# Side-chain changes in a nanobody against a Kistimonas cupin domain-containing protein

The target is a cupin domain-containing protein from Kistimonas, possibly a single domain of it.

Target sequence: MNYKVTIEKNTRIPYTDLLAFADNGIASSTLLKTDTAEVCVMTLDEGEEISEHAVPKEVLIQVFEGRIAFTIDGEILDIRPGEIVRMAPQAPHSLRALEPSRMMLSLLSV

Starting nanobody, numbered sequentially along the chain: QVQLVESGGGSAQPGGSLRLSCAVSGSLDNLQYVGWFRQAPGKQRELVARIITLLDGTNYADSVKGRFTISRDNGWNTVYLQSNSLKPEDSAVYYCNVLLLSPDGKSSSNYWGQGTQVTVSS

This is the structural model for those sequences.
């Protein structure tokens, strides 16, 4: 059984406290992982990108800060704080941070 | 406590190929990525490619997209850079790099190898 929790229960946590930016880099940290779900937070400095790939999971992305250009199934979406995007399993996607950005990813097995 | 050893550098003609390898050993708790940076004389060290532990995401510098491919073994103990269609501008010392997060996620540590020279004749 794969179970991991890195955040304290019953505690308000500002999203800025979840994960620091890495200078000129990308970082991620798992908040919660079970056999069927993984929730993680990611920071990307301006101009950082992740090349096109696909995953066999439902993915929800919530942007907390910054601005991300997300390409999904060939369509470019400009995602801002307070917005979410859903990716279906196996959808090809890539992303680029247009400014320093923080987001949460929820990866769910179907 | 992390050790990185690069190999596979050398000389190539324009249009040629080289395969760089990075052997990674030591404690890799909270590994964020393994990657390759390069530095030419008189220039700043720059990202070439990295592979991110989250879902094996990759990141390539614009100057190498479509020509270089990063990959890894079944674990994180060997990371490769397949460098195709080499140009004189690719000449540099290539460094393997690892980023680890502290357990609380509030700080990070970069580790660097000693570098391997790639020289593409002009």
């Amino acid at each position: 059984m794969n179970y991991k929790v890195t955040i304290e229960k019953n505690t308000r946590i500002p999203y800025t406290d979840l994960l620091a930016f890495a200078d000129n880099g990308i970082a991620s940290s798992t908040l919660l992982k079970t056999d069927t779900a993984e929730v993680c937070v990611m920071t990307l400095d301006e101009g950082e990108e992740i090349s096109e790939h696909a995953v066999p999971k439902e993915v929800l992305i919530q942007v907390f800060e910054g601005r991300i250009a997300f390409t999904i199934d060939g369509e470019i979406l400009d995602i801002r704080p307070g917005e979410i995007v859903r990716m279906a399993p196996q959808a090809p996607h890539s992303l680029r941070a247009l400014e320093p950005s923080r987001m949460m990813l929820s990866l769910l097995s179907v | 406590q992390v050790q990185l050893v690069e190999s596979g550098g050398g000389s190539a003609q324009p249009g040629g190929s080289l395969r760089l390898s990075c052997a990674v050993s030591g404690s890799l708790d909270n590994l964020q990525y393994v990657g390759w940076f390069r530095q030419a004389p008189g220039k700043q060290r720059e990202l070439v490619a990295r592979i991110i532990t989250l879902l094996d995401g990759t990141n390539y510098a614009d100057s190498v997209k479509g020509r270089f491919t990063i990959s890894r073994d079944n674990g994180w103990n060997t990371v490769y850079l397949q460098s195709n269609s080499l140009k004189p501008e690719d000449s540099a010392v290539y460094y393997c790099n690892v980023l680890l997060l502290s357990p609380d996620g509030k700080s990070s540590s970069n580790y660097w190898g000693q570098g391997t020279q790639v020289t593409v004749s002009s």

All structures and binding outcomes described here are computed predictions, not measurements.

## N59D + S107M

With N59D in CDR2 and S107M in CDR3, the first candidate is expected to be a weaker binder than the starting nanobody. Neither sequence yields a reliable model of the complex, so contacts cannot explain the difference. The starting sequence is kept.

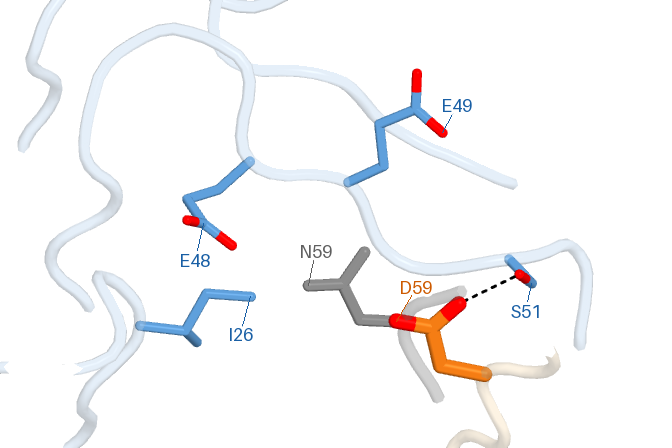
Close-up of N59D, with the old side chain in gray, the new one in orange and target Ile26, Glu48, Glu49 and Ser51 in blue. Only one of the repeated predictions is pictured each time, with dashes for its possible hydrogen bonds; the text goes by what most predictions agree on, which may be fewer bonds.

## G57I + G105T

Replacing two glycines, G57I in CDR2 and G105T in CDR3, is expected to give a stronger binder. A defined binding mode now emerges. Binder Ile57 rests against target Ile50 and His53. Binder Thr105 hydrogen-bonds to the backbone of target Leu18, contacts Leu19 and forms a main-chain hydrogen bond with Ala20.

Both β-branched residues add contact surface and may stiffen their loops, although their contributions cannot be separated. This becomes the best design so far.

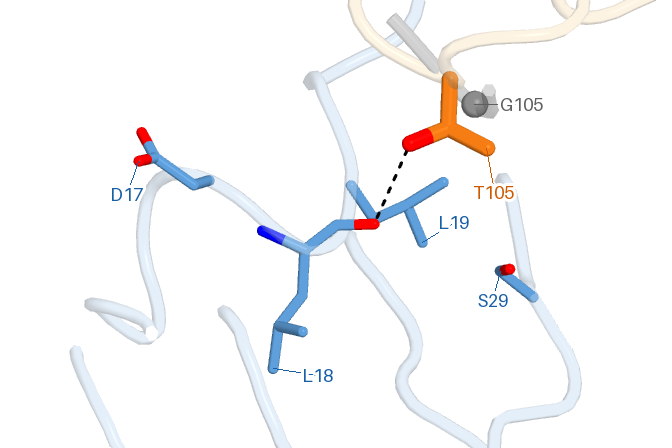
G105T with target Asp17, Leu18, Leu19 and Ser29.

## L99T

The CDR3 change L99T is expected to make a weaker binder and is dropped. Binder Leu99 only grazes target Ala22 and Ile26, yet with threonine the complex is no longer modelled reliably. The larger, nonpolar leucine may shelter this patch or support the loop.

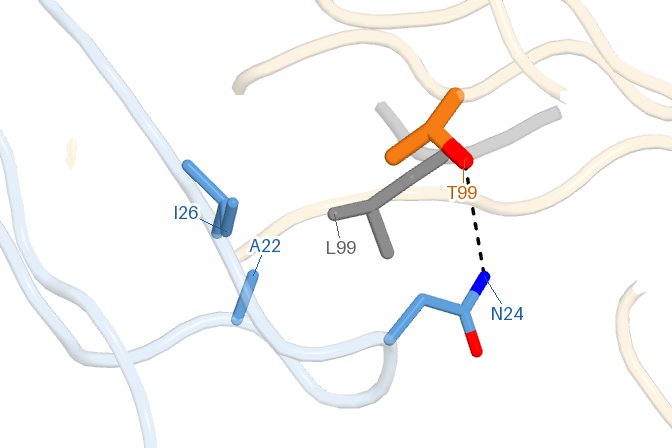
L99T with target Ala22, Asn24 and Ile26.

## S107M

Alone, S107M in CDR3 is expected to leave binding about the same. Serine and methionine both just brush target Ala20, so the longer side chain finds little to grip. Binder Lys106 gains a main-chain hydrogen bond with target Ala20, while binder Thr105 loses its contacts with target Leu18 and Leu19, and binder Leu54 leaves target Ser28. The change is not adopted.

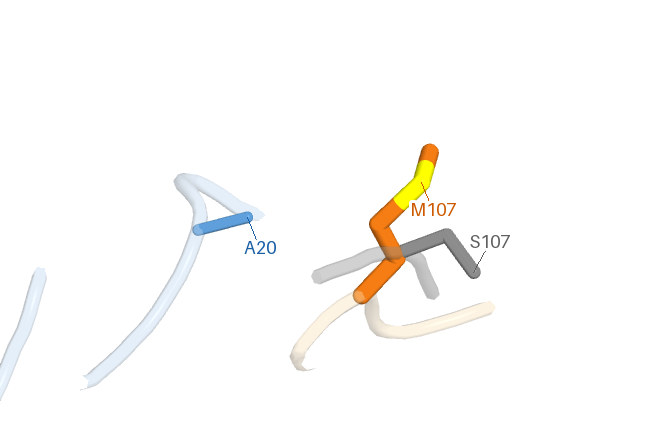
S107M with target Ala20.

## L54V + I57R + L99W + L101H

A much weaker binder is expected from L54V + I57R in CDR2 together with L99W + L101H in CDR3. In the best design so far, binder Leu54 contacts target Ser28, Cys40 and Met42, binder Ile57 meets target Ile50 and His53, and binder Leu101 lies against target Leu19 and Ala27.

The candidate has no dependable placement and is discarded. Shortening one of these side chains, making two polar and enlarging binder Leu99 plausibly disrupts nonpolar packing, but no single change can be blamed.

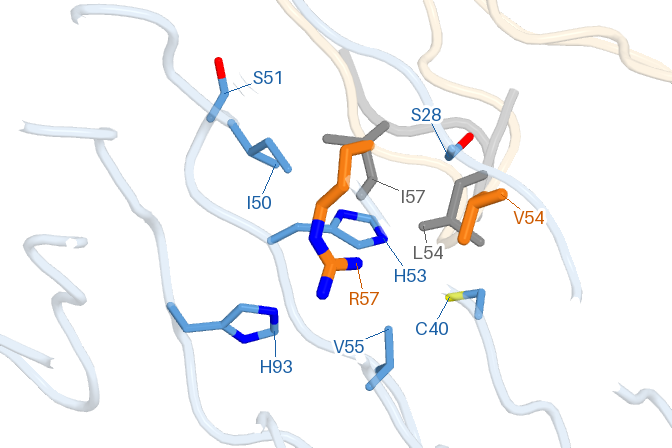
L54V + I57R with target Ser28, Cys40, Ile50, His53 and Val55.

## I52L + L55F + T105D + K106L

This candidate pairs I52L + L55F in CDR2 with T105D + K106L in CDR3 and is expected to be a weaker binder. Before the changes, binder Leu55 packs against target Val55 and Leu107, and binder Thr105 engages target Leu18 to Ala20. Binder Ile52 lightly touches target Ile26 and Ile50, as binder Lys106 does target Asp17 and Ala20.

The new binding mode is uncertain. Phenylalanine may be too bulky, or the more negative CDR3 may be unfavorable near target Asp17. None of the changes is kept.

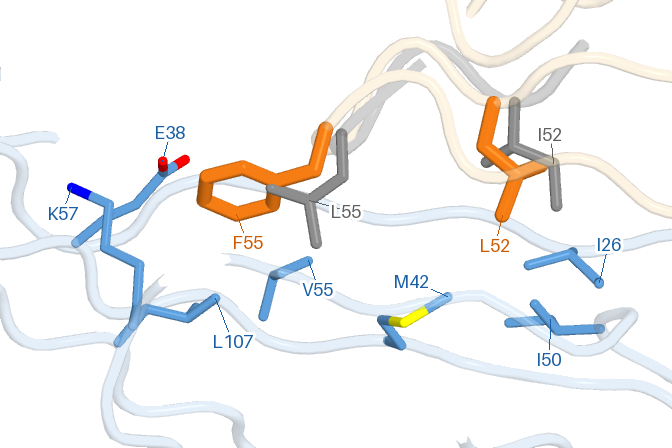
L55F + I52L with target Ile26, Ile50, Val55, Lys57 and Leu107.

## Y33R

Y33R in CDR1 is expected to yield a weaker binder, so tyrosine stays. Its contact with target Asn24, Gly25 and Ile26 is slight, but the arginine candidate cannot be placed with confidence. An aromatic ring probably suits this uncharged stretch better than a flexible, charged side chain.

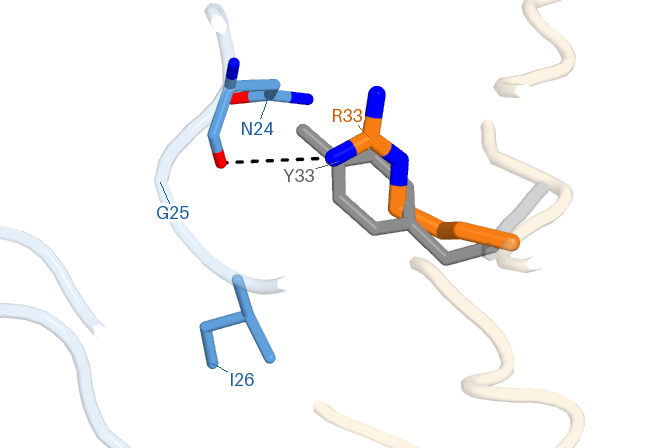
Y33R with target Asn24, Gly25 and Ile26.

## L55I + S108R

Combining L55I in CDR2 with S108R in CDR3 is expected to give a much weaker binder. Binder Leu55 sits against target Val55 and Leu107, and binder Ser108 against target Ala22, whereas the candidate has no reliable arrangement. Isoleucine branches closer to the backbone and arginine needs far more room than serine, so either could spoil the fit. Both are dropped.

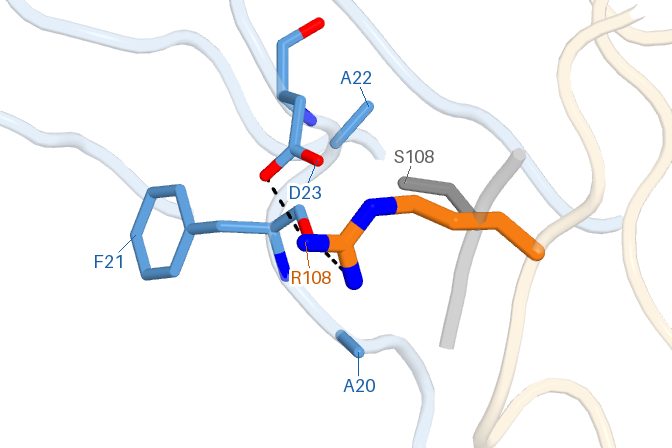
S108R with target Ala20, Phe21, Ala22 and Asp23.

## N59D

On its own, N59D in CDR2 is expected to produce a stronger binder. Binder Asn59 hydrogen-bonds to the backbone of target Glu49 and to both the backbone and side chain of Ser51. Aspartate keeps the two Ser51 bonds, gives up the Glu49 bond and packs against target Ile50. Its carboxylate may be the better hydrogen-bond acceptor for the serine.

Elsewhere, binder Tyr33 settles onto target Ile26, while binder Leu54, Ile57 and Thr105 lose packing with target Met42, Ile50 and Leu19, respectively. N59D is carried forward. It also appears in the first candidate, which carries S107M and still has both glycines, so its effect may depend on context.

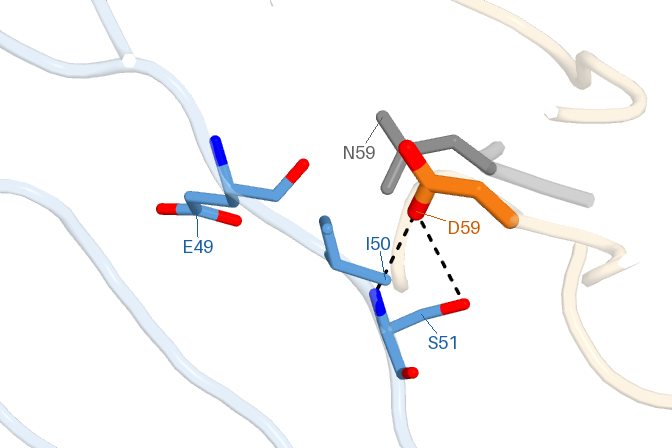
N59D with target Glu49, Ile50 and Ser51.

## Q32I + L54I + T58A + S107M

The set of Q32I in CDR1, L54I + T58A in CDR2 and S107M in CDR3 is expected to make a stronger binder. Binder Ile32 keeps the glutamine's contact with target Ala27 but loses its hydrogen bond to the Ser28 backbone. Binder Ile54 still meets target Cys40, and binder positions 58 and 107 remain marginal to target Ser51 and Ala20, respectively.

The new contacts involve unchanged residues: binder Ile52 reaches target Ile26, binder Leu55 reaches target Lys57, and binder Ile57 reaches target Val55. In CDR3, Leu101 and Ser108 lose packing with target Ala27 and Ala22, and Thr105 loses its main-chain bond with target Ala20. Closer seating of CDR2 may outweigh these losses, though no one change can be credited. All four enter the best design so far.

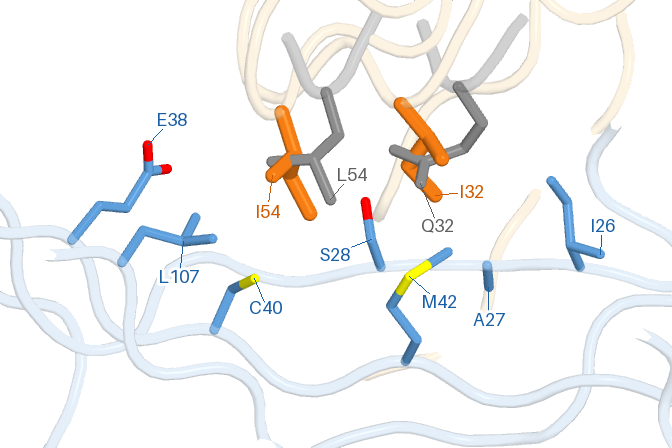
L54I + Q32I with target Ala27, Ser28, Cys40 and Met42.

## K106R + N110D

With K106R + N110D in CDR3, the candidate is expected to be a much weaker binder. Binder Lys106 lies against target Leu18 and bonds to Ala20 through the main chain, while binder Asn110 has no persistent target contact. Arginine preserves the charge and could make the same backbone bond, so these contacts do not readily explain why a reliable complex is lost. The pair is discarded.

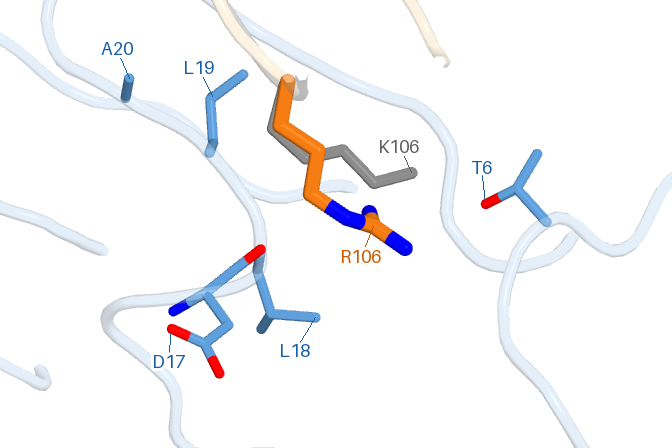
K106R with target Asp17, Leu18, Leu19 and Ala20.

## R50L + S108W

R50L in CDR2 plus S108W in CDR3 is expected to give a much weaker binder. Binder Arg50 packs against target Ile26, forms a salt bridge with Glu48 and hydrogen-bonds to the Glu49 backbone. Leucine can supply neither polar interaction. Tryptophan also adds considerable bulk where binder Ser108 only skims target Ala22 and Ala27. Either could account for the poorly defined complex, and neither is kept.

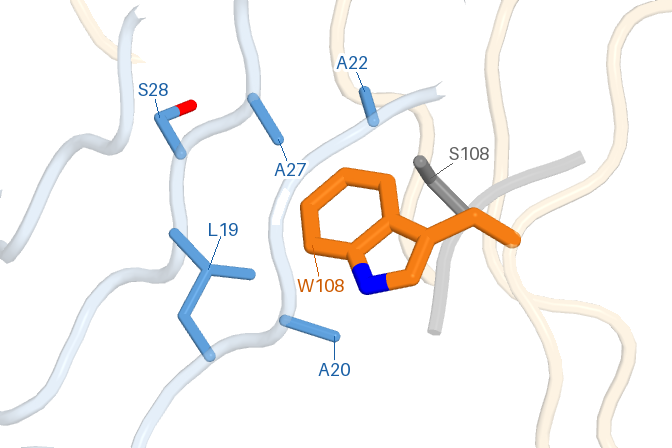
S108W with target Leu19, Ala20, Ala22, Ala27 and Ser28, the candidate being superimposed on the earlier design's pose.

## I57T

A weaker binder is expected from I57T in CDR2. Binder Ile57 contacts target His53 and Val55, whereas threonine retains only His53. Binder Leu55 shifts from target Val55 and Lys57 to His53, and binder Ile52 loses target Ile26. Both residues are β-branched, so isoleucine's extra length and nonpolar surface probably help hold CDR2 in place. Isoleucine is retained.

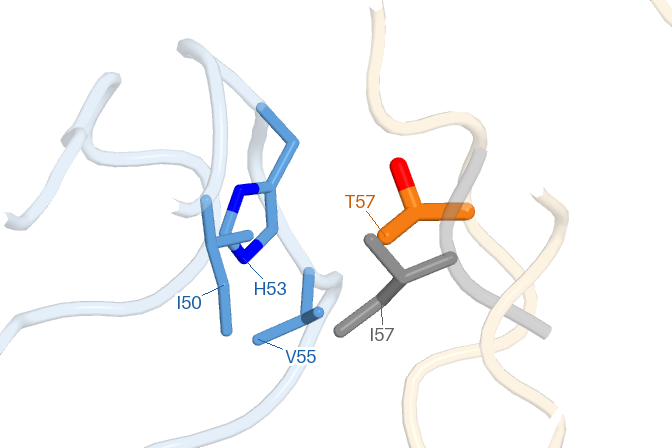
I57T with target Ile50, His53 and Val55.

## Y33E + L55I

The candidate with Y33E in CDR1 and L55I in CDR2 is expected to be a much weaker binder and is set aside. Binder Tyr33 now covers target Ile26, and binder Leu55 contacts target Val55, Lys57 and Leu107. No convincing complex remains after the changes. Glutamate is a poor partner for a nonpolar side chain, and isoleucine may again fit badly, although L55I has not been tested alone.

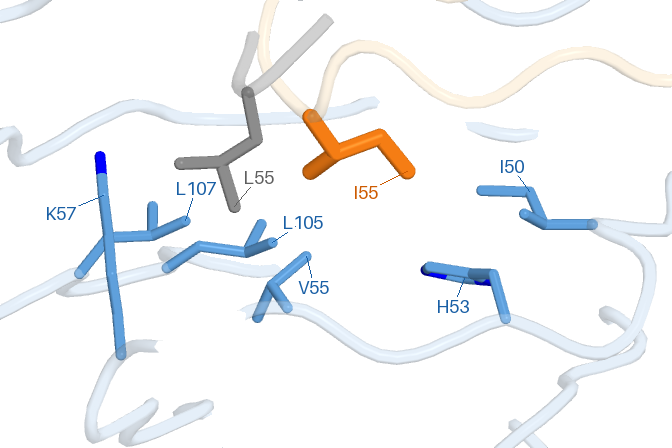
L55I with target His53, Val55, Lys57 and Leu107.

## N30V

N30V in CDR1 is expected to result in a much weaker binder, and asparagine stays. Binder Asn30 makes only glancing contact with target Lys4, too little to explain why the valine candidate lacks a reliable placement. An effect on loop conformation is possible.

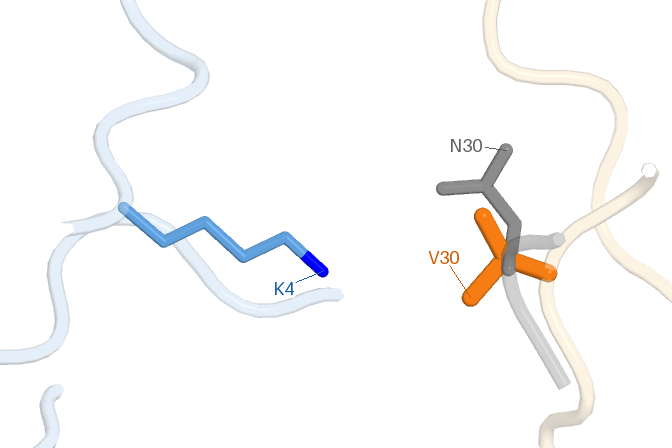
N30V with target Lys4.

## I52T + D59N + L101F + N110I

Together, I52T + D59N in CDR2 and L101F + N110I in CDR3 are expected to give a much weaker binder. Binder Ile52 spans target Ile26 and Ile50, binder Asp59 engages target Ile50 and Ser51, and binder Leu101 contacts target Ser29. Binder Asn110 has no steady partner.

The candidate's binding mode is unresolved. It reverses the favorable N59D and reduces nonpolar surface at position 52, both plausible costs, but the CDR3 changes may also contribute. None is adopted.

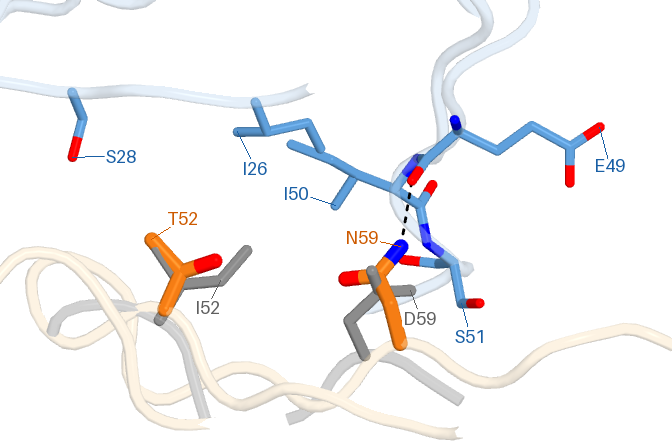
D59N + I52T with target Ile26, Glu49, Ile50 and Ser51.

## Y33K + D59T

Y33K in CDR1 with D59T in CDR2 is also expected to make a much weaker binder, and both are dropped. The changes remove the ring covering target Ile26 and the carboxylate bonded to target Ser51, and the complex can no longer be modelled reliably. Every charged replacement for binder Tyr33 accompanies weaker predicted binding, although only Y33R is tested alone.

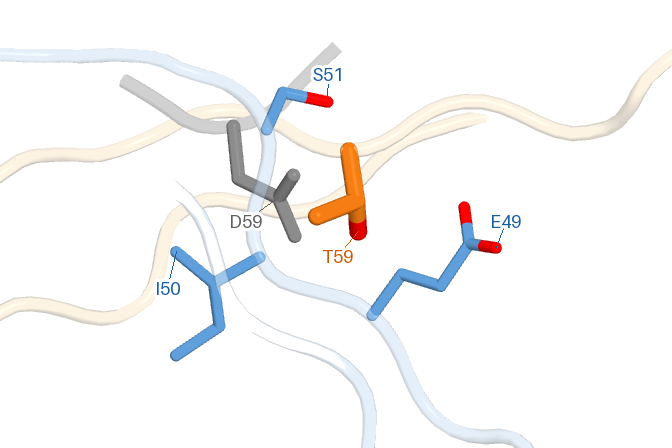
D59T with target Glu49, Ile50 and Ser51.

## The resulting design

The best design overall carries Q32I + L54I + G57I + T58A + N59D + G105T + S107M. It is expected to be a much stronger binder than the starting nanobody, with moderate confidence in the modelled interface.

Final sequence: QVQLVESGGGSAQPGGSLRLSCAVSGSLDNLIYVGWFRQAPGKQRELVARIITILDIADYADSVKGRFTISRDNGWNTVYLQSNSLKPEDSAVYYCNVLLLSPDTKMSSNYWGQGTQVTVSS

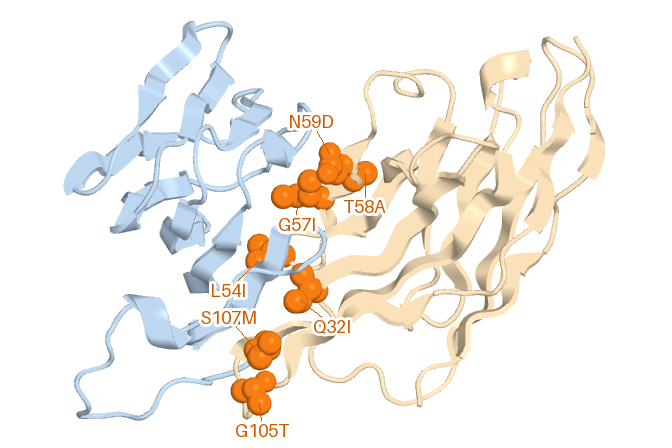
The final complex, with the target in pale blue, the binder in pale orange and side chains that differ from the start as orange spheres.

## What the predictions favor for this target

The predictions favor an interface carried mainly by CDR2, with aliphatic side chains at binder positions 52, 54, 55 and 57. Ile52 meets target Ile26 and Ile50, Ile54 meets Cys40, Leu55 meets Val55, Lys57 and Leu107, and Ile57 meets His53 and Val55.

Polar anchors flank this patch. Binder Arg50 pairs with target Glu48, while binder Asp59 and the backbone of framework Tyr60 hydrogen-bond to target Ser51. Binder Asp62 lies near target Glu49, a possible repulsion that remains untested.

In CDR1, the models place nonpolar Ile32 on target Ala27 and aromatic Tyr33 on target Ile26. In CDR3, Leu101 contacts target Ser29, and Lys106 engages target Leu18 and the Ala20 backbone.

Single changes argue against threonine at binder positions 57 and 99, arginine at 33 and valine at 30, so even lightly contacting residues can matter. Combined changes suggest, less directly, avoiding bulky side chains at binder position 108, replacements for binder Leu55 and loss of the polar anchors.